Antibody replacements against Phi PVL-like protein

The target was Phi PVL-like protein: MDEIVKHHLLKVNKLSQEVLEQVISESQTYGDAKENLNELKILAKSHFKTEHLTTIYDQALLDLEEKINATLIKK

The starting antibody Fv had heavy (HC) and light (LC) chains, each numbered sequentially: VH: QVQLQESGAGLVKPSETLSLTCGVAGGLIFLGVRSWIRQPPGKGLEWIGEIFVLDVTSYNPSLKSRVTISVDTSKSQFSLKLSSVTAADTAVYYCARGGTKGEALNSVLYWGQGTLVTVSS VL: DIQMTQSPSILSASVGDRVTITCRASQSIGNYLAWYQQKPGKAPTLVIYDASNLLSGVPSRFSGTESGTEFTLTISSLQPDDFATYYCQQSYDPPSTFGQGTKLEIK

This is the structural model for those sequences.
């Protein structure tokens, strides 16, 4: 992977992680966090009139799914 | 139901800083576009600026050098500071929030009741 | 900056009248146009969003239309509660801007 591409991906991932952390801190459940991230994605797309910013929210949604999937089932 | 409430001093001396806070109840503060709008007595509406998630701001160029909008998520509040005020800044100040869920996303759906700030010696 | 030119500034009408208020944008704004109603001493309230969408709970006698850069708010049969000042607002490009308002008065 080209070093320039890696650098840009790290910045996108950092922004996505910041959004995810804020949304989780303000949400009651992981289900709520998922819904809230989708709302932010729709708002960013409509308000800023671009598909490009949705990449940040799409990555945050993937990271949330990983966090959910890594959560231990307590018995 | 989302409810917005402005608070702050209603009288500010010339050259000082106008400072207002908007409390957000009944909804998450980071959802929707949050903004400040003002209305001089008997006159029309003027958009001051807005703030989006991660504290991304956009300000009216006519006010840009004097305006700061910020958020305190732990208190469910967002704030306006307007520095170096003059009598021209006397107005009713509204905090505002756009809609969610595909409805009124780019419009002000929720308005505070408004607070008059008078700039006077 | 996008200028919103609202007309008329004052409109006198009677209960039951059909009234029309117009905003013209200085450039294309798509459907990024809202209409607000404001009564004296009160905050504005949203009537129409996205140029033509009626906000839930607003009476169906209100409607909005667009043609190019011209936007129209229509009240099909004026009621006593409709006497107020109306503002349009564009949210296409910062700074967001309002029309100067139309005061709708009883004749």
């Amino acid at each position: 992977m080209d070093e320039i591409v890696k650098h840009h991906l790290l910045k996108v991932n950092k922004l996505s992680q910041e959004v995810l952390e804020q949304v989780i801190s303000e949400s009651q459940t992981y289900g709520d966090a998922k819904e809230n991230l989708n709302e932010l994605k729709i708002l960013a797309k409509s308000h800023f009139k671009t598909e490009h910013l949705t990449t940040i929210y799409d990555q945050a949604l993937l990271d949330l799914e990983e966090k959910i999937n890594a959560t231990l089932i307590k018995k | 139901q989302v409810q917005l409430q402005e608070s702050g001093a209603g009288l500010v001396k010339p050259s000082e800083t106008l400072s207002l806070t908007c409390g957000v109840a009944g909804g998450l503060i980071f959802l929707g576009v949050r903004s400040w709008i003002r209305q001089p007595p008997g006159k029309g509406l003027e958009w001051i600026g807005e703030i989006f998630v991660l504290d991304v701001t956009s300000y009216n160029p006519s006010l840009k050098s004097r305006v700061t909008i910020s958020v305190d998520t732990s208190k469910s509040q967002f704030s306006l500071k307007l520095s170096s005020v003059t009598a021209a800044d006397t107005a009713v100040y509204y905090c505002a929030r756009g809609g969610t869920k595909g409805e009124a996303l780019n419009s002000v759906l929720y308005w505070g009741q408004g607070t008059l700030v008078t700039v006077s010696s | 900056d996008i200028q919103m030119t609202q007309s008329p500034s004052i409109l006198s009408a009677s209960v039951g009248d059909r009234v029309t208020i117009t905003c013209r944008a200085s450039q294309s704004i798509g459907n990024y146009l809202a209409w607000y109603q404001q009564k004296p001493g009160k905050a504005p309230t949203l009537v129409i969003y996205d140029a033509s969408n009626l906000l839930s709970g607003v009476p169906s006698r209100f409607s909005g239309t667009e043609s190019g850069t011209e936007f129209t708010l229509t009240i099909s049969s004026l009621q006593p509660d409709d006497f107020a000042t109306y503002y349009c607002q564009q949210s296409y490009d910062p700074p967001s801007t309002f029309g100067q308002g139309t005061k709708l008065e009883i004749k």

All structures and changes in binding reported here were predicted, not measured.

The first mutant changed HC Asn106, which hydrogen-bonded to target Ser46 and His47, to Gly. Predicted binding was diminished. Glycine only grazed His47, so the loss of the amide's hydrogen bonds was the likely cause.

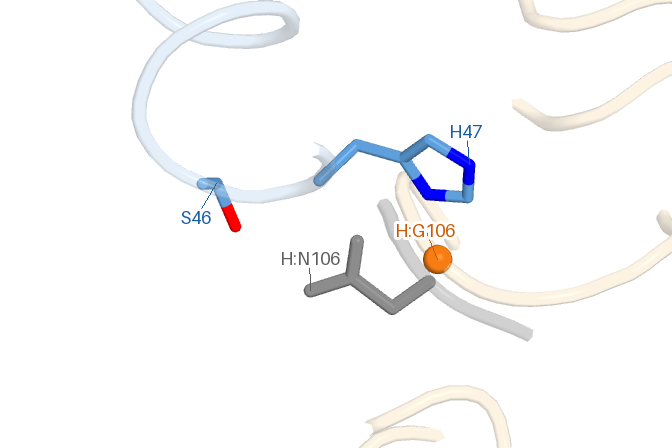
HC Asn106 (gray) to Gly (orange), beside target Ser46 and His47 (blue). Dashes in these pictures mark polar contacts in a single prediction; the text follows the consensus of the predictions, so the two can differ.

The next mutant combined HC Leu54 to Phe with HC Leu105 to Gln. The former leucine lay against target Glu18 and Val19, the latter against Leu43. With these replacements, the binder was predicted to hold the target far less firmly. No reliable bound structure emerged, so contacts could not explain the loss or assign it to either replacement.

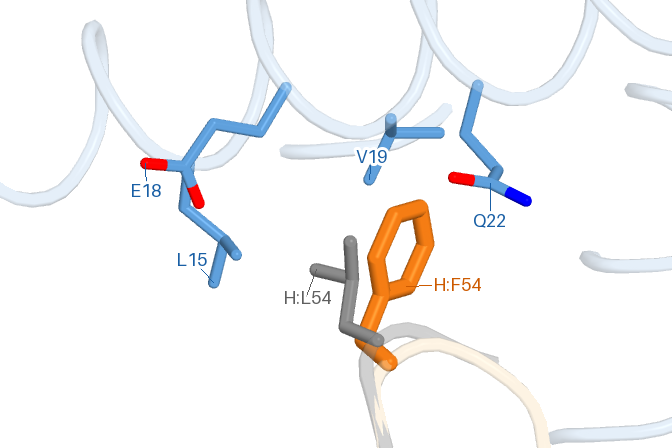
HC Leu54 to Phe, near target Glu18 and Val19.

HC Phe52 to Trp came with LC Tyr32 to Asp. The phenylalanine touched target Leu43, Ala44 and Phe48, while the tyrosine met Lys49 and hydrogen-bonded to the Ser46 backbone. According to the structural model, the pair decreased binding. The aspartate formed a salt bridge with target Lys49, but the tryptophan traded Ala44 for Leu40, and HC Val33 lost target Leu43 and His47. The larger ring may have disturbed nearby packing, though its effect was not isolated.

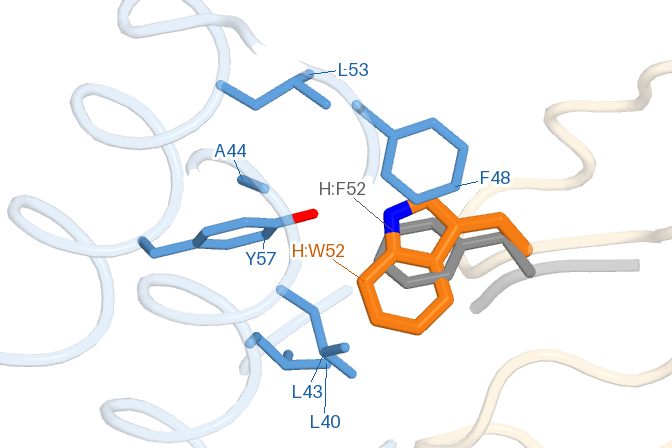
HC Phe52 to Trp, among target Leu40, Leu43, Ala44 and Phe48.

HC Phe52 to Leu altered the same hydrophobic contact, alongside LC Tyr92 to Phe. That tyrosine rested on target Lys49 and bonded to it through its own backbone. Predicted binding was greatly diminished, and the complex could not be modelled reliably. Leucine may have filled the aromatic ring's space poorly, but no contacts were available to check this.

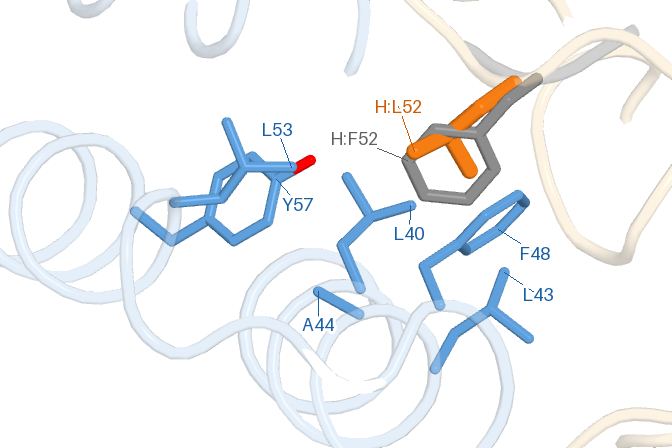
HC Phe52 to Leu, among target Leu43, Ala44 and Phe48.

The starting design next received HC Val53 to Ser and HC Ser58 to Asn. The valine touched target Leu40, and the original serine had no stable partner. With both replacements, the modelled binder held the target more firmly and became the incumbent, the base for further mutants. HC Ser53 hydrogen-bonded to target Tyr57, while HC Asn58 bonded to the target His47 backbone and touched Phe48. The backbones of HC Ile29 and Phe30 also engaged target Glu26. These polar gains plausibly outweighed contacts lost by HC Leu105 and LC Tyr32.

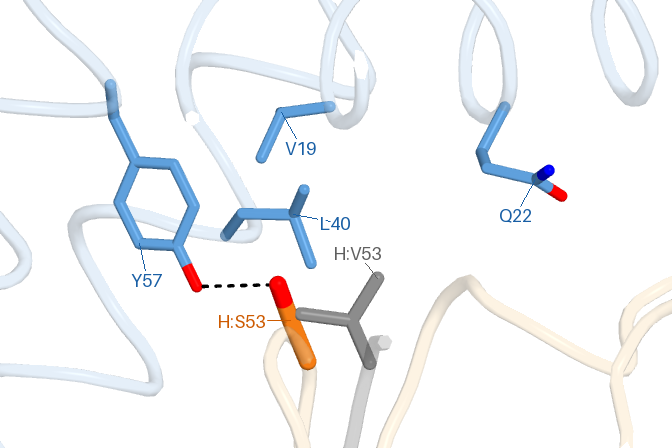
HC Val53 to Ser, near target Leu40 and Tyr57.

HC Leu28, which leaned on target Glu26, was changed to Pro. In the structural model this increased binding, and proline was carried forward. It still touched Glu26. Elsewhere, HC Val33 and Glu50 reached target Phe48, and hydrogen bonds around His47 were rearranged. Because proline restricts the backbone, it may have steadied the loop facing target Glu26, although its own contact did not explain the gain.

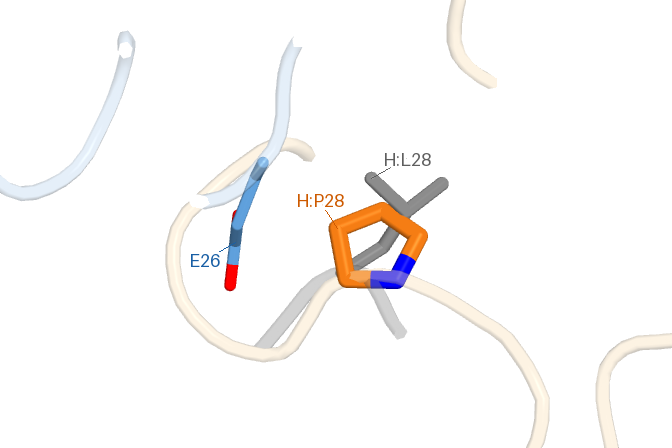
HC Leu28 to Pro, beside target Glu26.

HC Phe30 to Thr removed a ring lying across target Val19, Gln22 and Val23. Predicted binding was roughly preserved, and the incumbent stayed. Threonine kept the Gln22 contact and a backbone bond to target Glu26, and added a side-chain bond to that glutamate, perhaps offsetting the lost hydrophobic surface.

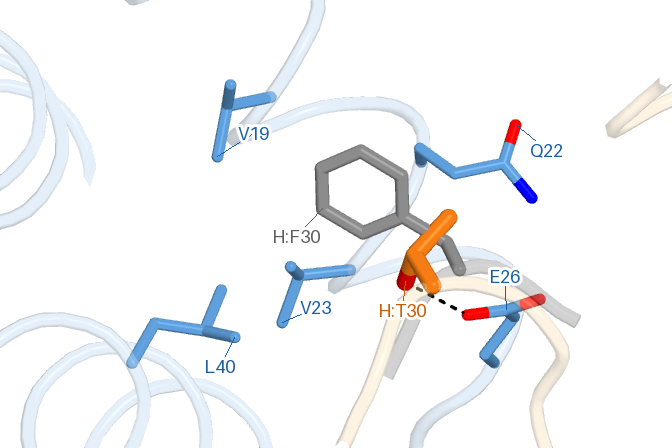
HC Phe30 to Thr, near target Val19, Gln22, Val23 and Glu26.

LC Tyr32 to Phe was paired with LC Ser96 to Arg. By then the tyrosine only brushed target Ser46, and the serine made no lasting contact. With this pair, the binder was expected to hold the target more firmly, and it became the incumbent. The phenylalanine settled against Ser46, while the arginine lay along target His47 and hydrogen-bonded to both its backbone and side chain. A long hydrogen-bond donor probably reached where serine could not, but the two replacements shared the credit.

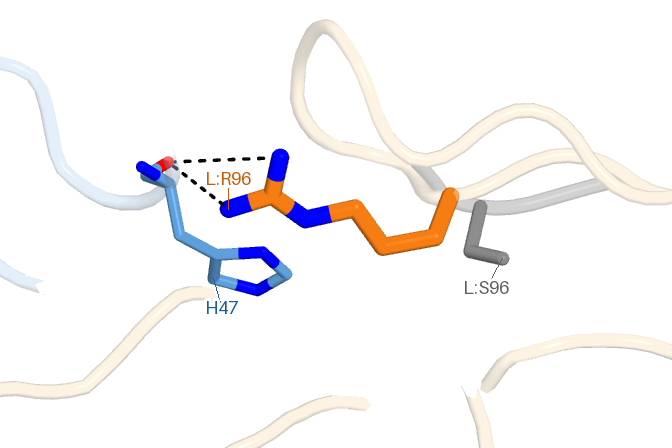
LC Ser96 to Arg, beside target His47.

HC Asn58 to Trp and HC Leu105 to Met followed. In the incumbent, the asparagine scarcely reached target Phe48 and the leucine touched Glu39. According to the model, the pair decreased binding. Tryptophan covered Phe48 and methionine added target Leu43, but HC Val56 lost its own contact with target Phe48. The bulky indole may have displaced a useful neighbor.

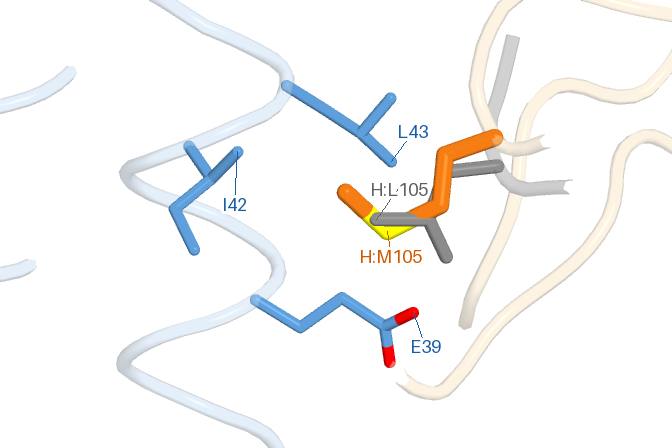
HC Leu105 to Met, near target Glu39, Ile42 and Leu43.

Another mutant joined HC Pro28 to Ala with HC Leu31 to Tyr. The proline touched target Glu26; the leucine bonded to Glu26 through its backbone and nestled against Asn36 and Leu40. Computed binding was diminished. Alanine kept the Glu26 contact. Tyrosine hydrogen-bonded to target Ser27, Asn36 and the Val23 backbone, but gave up Leu40 and the backbone bond. Those losses, or a looser loop without proline, may have outweighed the new bonds.

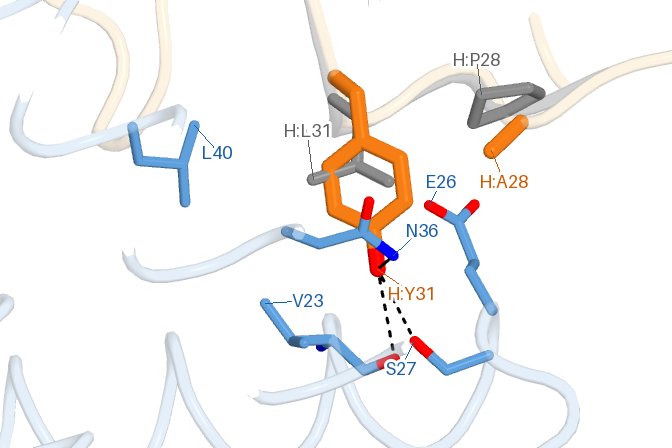
HC Leu31 to Tyr and HC Pro28 to Ala, near target Glu26, Ser27, Asn36 and Leu40.

HC Val56, in contact with target Phe48 and Leu53, was changed to Ile. With isoleucine, the modelled binder held the target about as firmly, so valine was retained. The partners were the same, suggesting that the extra carbon fitted but added little.

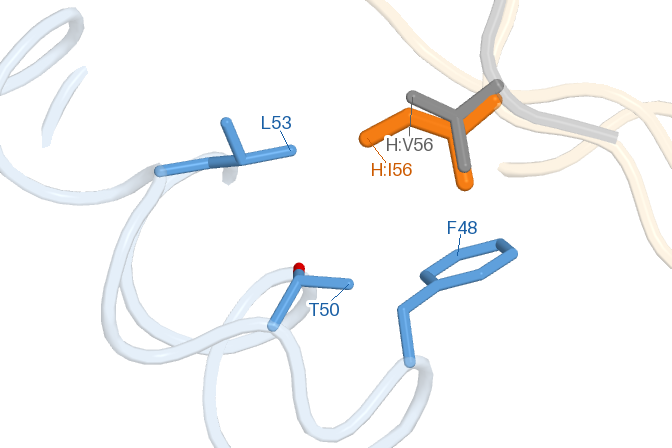
HC Val56 to Ile, beside target Phe48 and Leu53.

HC Phe30 to Leu and LC Phe32 to Gln replaced the rings resting, respectively, on target Val19, Gln22 and Val23 and on target Ser46. In the model, this left binding essentially unaffected, and neither was adopted. Leucine touched target Gln22 and Glu26 and kept the backbone bond to Glu26, while glutamine bonded to the Ser46 backbone. Neither ring appeared essential.

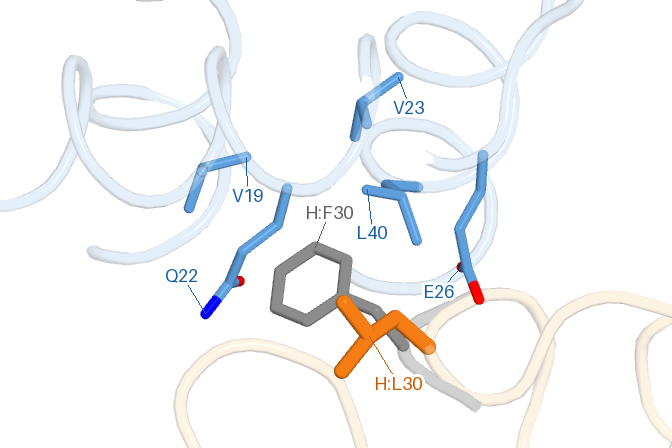
HC Phe30 to Leu, near target Val19, Gln22, Val23 and Glu26.

HC Glu50 to Val accompanied HC Leu54 to Met. The glutamate hydrogen-bonded to target His47 and touched Phe48; the leucine met Val19, Leu53 and Ile56. Predicted binding was sharply diminished. Methionine extended its contacts to target Leu15 and Tyr57, but valine kept only Phe48, and LC Asp93 lost its salt bridge to target Lys49. Removing the carboxylate's bond to the histidine was a plausible cause, though it was never tested alone.

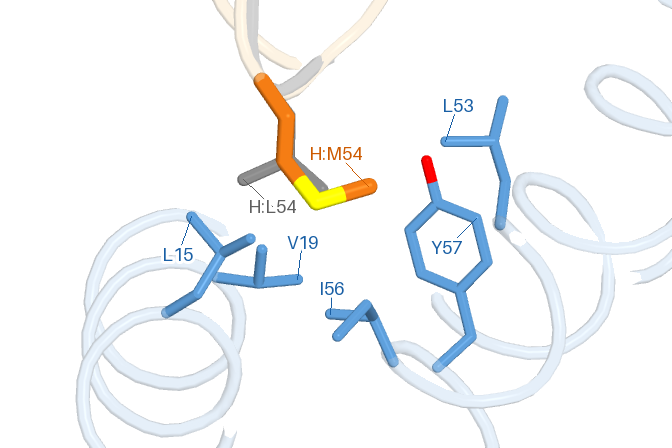
HC Leu54 to Met, among target Leu15, Val19, Leu53, Ile56 and Tyr57.

HC Ser53 to Asp was combined with HC Lys101 to Asn. The serine hydrogen-bonded to target Tyr57, and the lysine to Asn36 and, through its backbone, Glu39. With these replacements, the binder was predicted to hold on about as firmly, and the incumbent remained. The bond to target Asn36 disappeared, but those to Tyr57 and Glu39 survived, which may explain the tolerance.

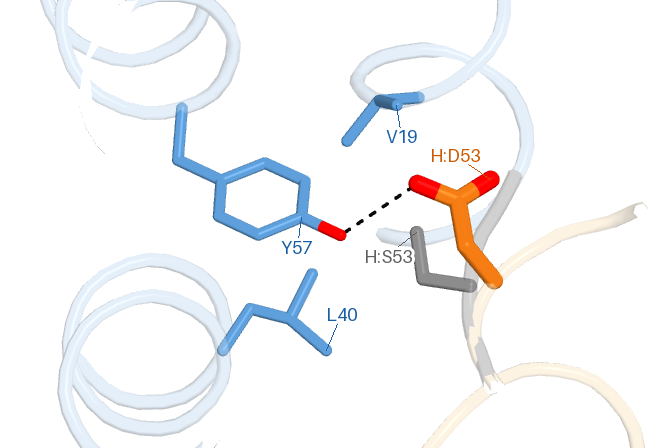
HC Ser53 to Asp, near target Val19, Leu40 and Tyr57.

HC Leu31 to Tyr returned, now with LC Tyr92 to Leu. The original leucine engaged target Glu26, Asn36 and Leu40, and the original tyrosine lay against Lys49. According to the structural model, the pair decreased binding. HC Tyr31 again exchanged target Leu40 and the backbone bond to Glu26 for other contacts, while LC Leu92 kept only its backbone bond to target Lys49. Both mutants carrying HC Tyr31 had fared worse, suggesting a poor fit, although each included a second replacement.

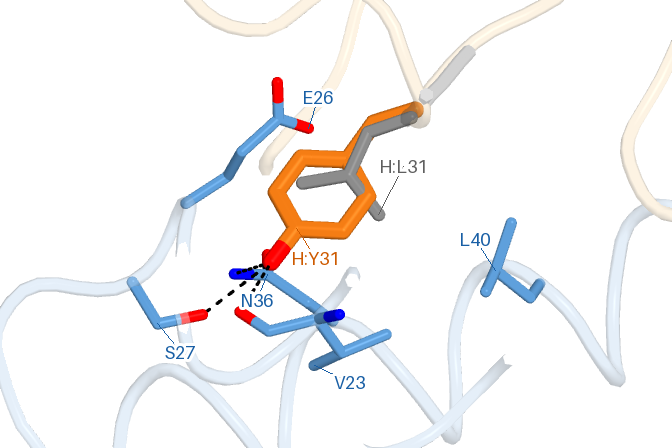
HC Leu31 to Tyr, near target Val23, Glu26, Ser27, Asn36 and Leu40.

The best design overall carried HC Leu28 to Pro, HC Val53 to Ser, HC Ser58 to Asn, LC Tyr32 to Phe and LC Ser96 to Arg, and was predicted to bind far better than the start: VH: QVQLQESGAGLVKPSETLSLTCGVAGGPIFLGVRSWIRQPPGKGLEWIGEIFSLDVTNYNPSLKSRVTISVDTSKSQFSLKLSSVTAADTAVYYCARGGTKGEALNSVLYWGQGTLVTVSS VL: DIQMTQSPSILSASVGDRVTITCRASQSIGNFLAWYQQKPGKAPTLVIYDASNLLSGVPSRFSGTESGTEFTLTISSLQPDDFATYYCQQSYDPPRTFGQGTKLEIK

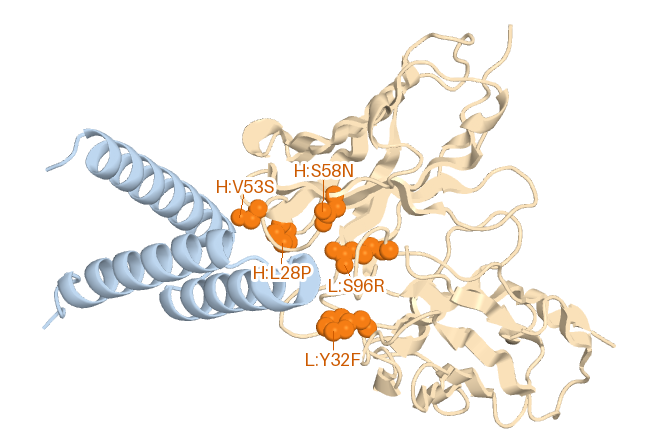
The final complex, with the target pale blue, the binder pale orange and the replaced side chains as orange spheres.

The predictions favored a hydrophobic center with polar partners around it. HC Phe52 covered target Leu40, Leu43, Ala44, Phe48, Leu53 and Tyr57, supported by aliphatic side chains at HC 31, 33, 54 and 56. Target His47 was best served by hydrogen bonds from HC Glu50, HC Asn106 and LC Arg96, and target Tyr57 by a small polar residue at HC 53. Proline was favored at HC 28, just ahead of the backbone stretch that bonded to target Glu26, while LC Tyr92 and Asp93 offered target Lys49 a ring and a negative charge.

HC 30, 56 and 101 and LC 32 tolerated some variation. The predictions argued against stripping polar partners from target His47 and, on the less certain evidence of paired replacements, against resizing HC Phe52, enlarging HC Leu31 or Asn58, or replacing HC Leu54 or Leu105. Added contacts often failed to help when established ones were lost.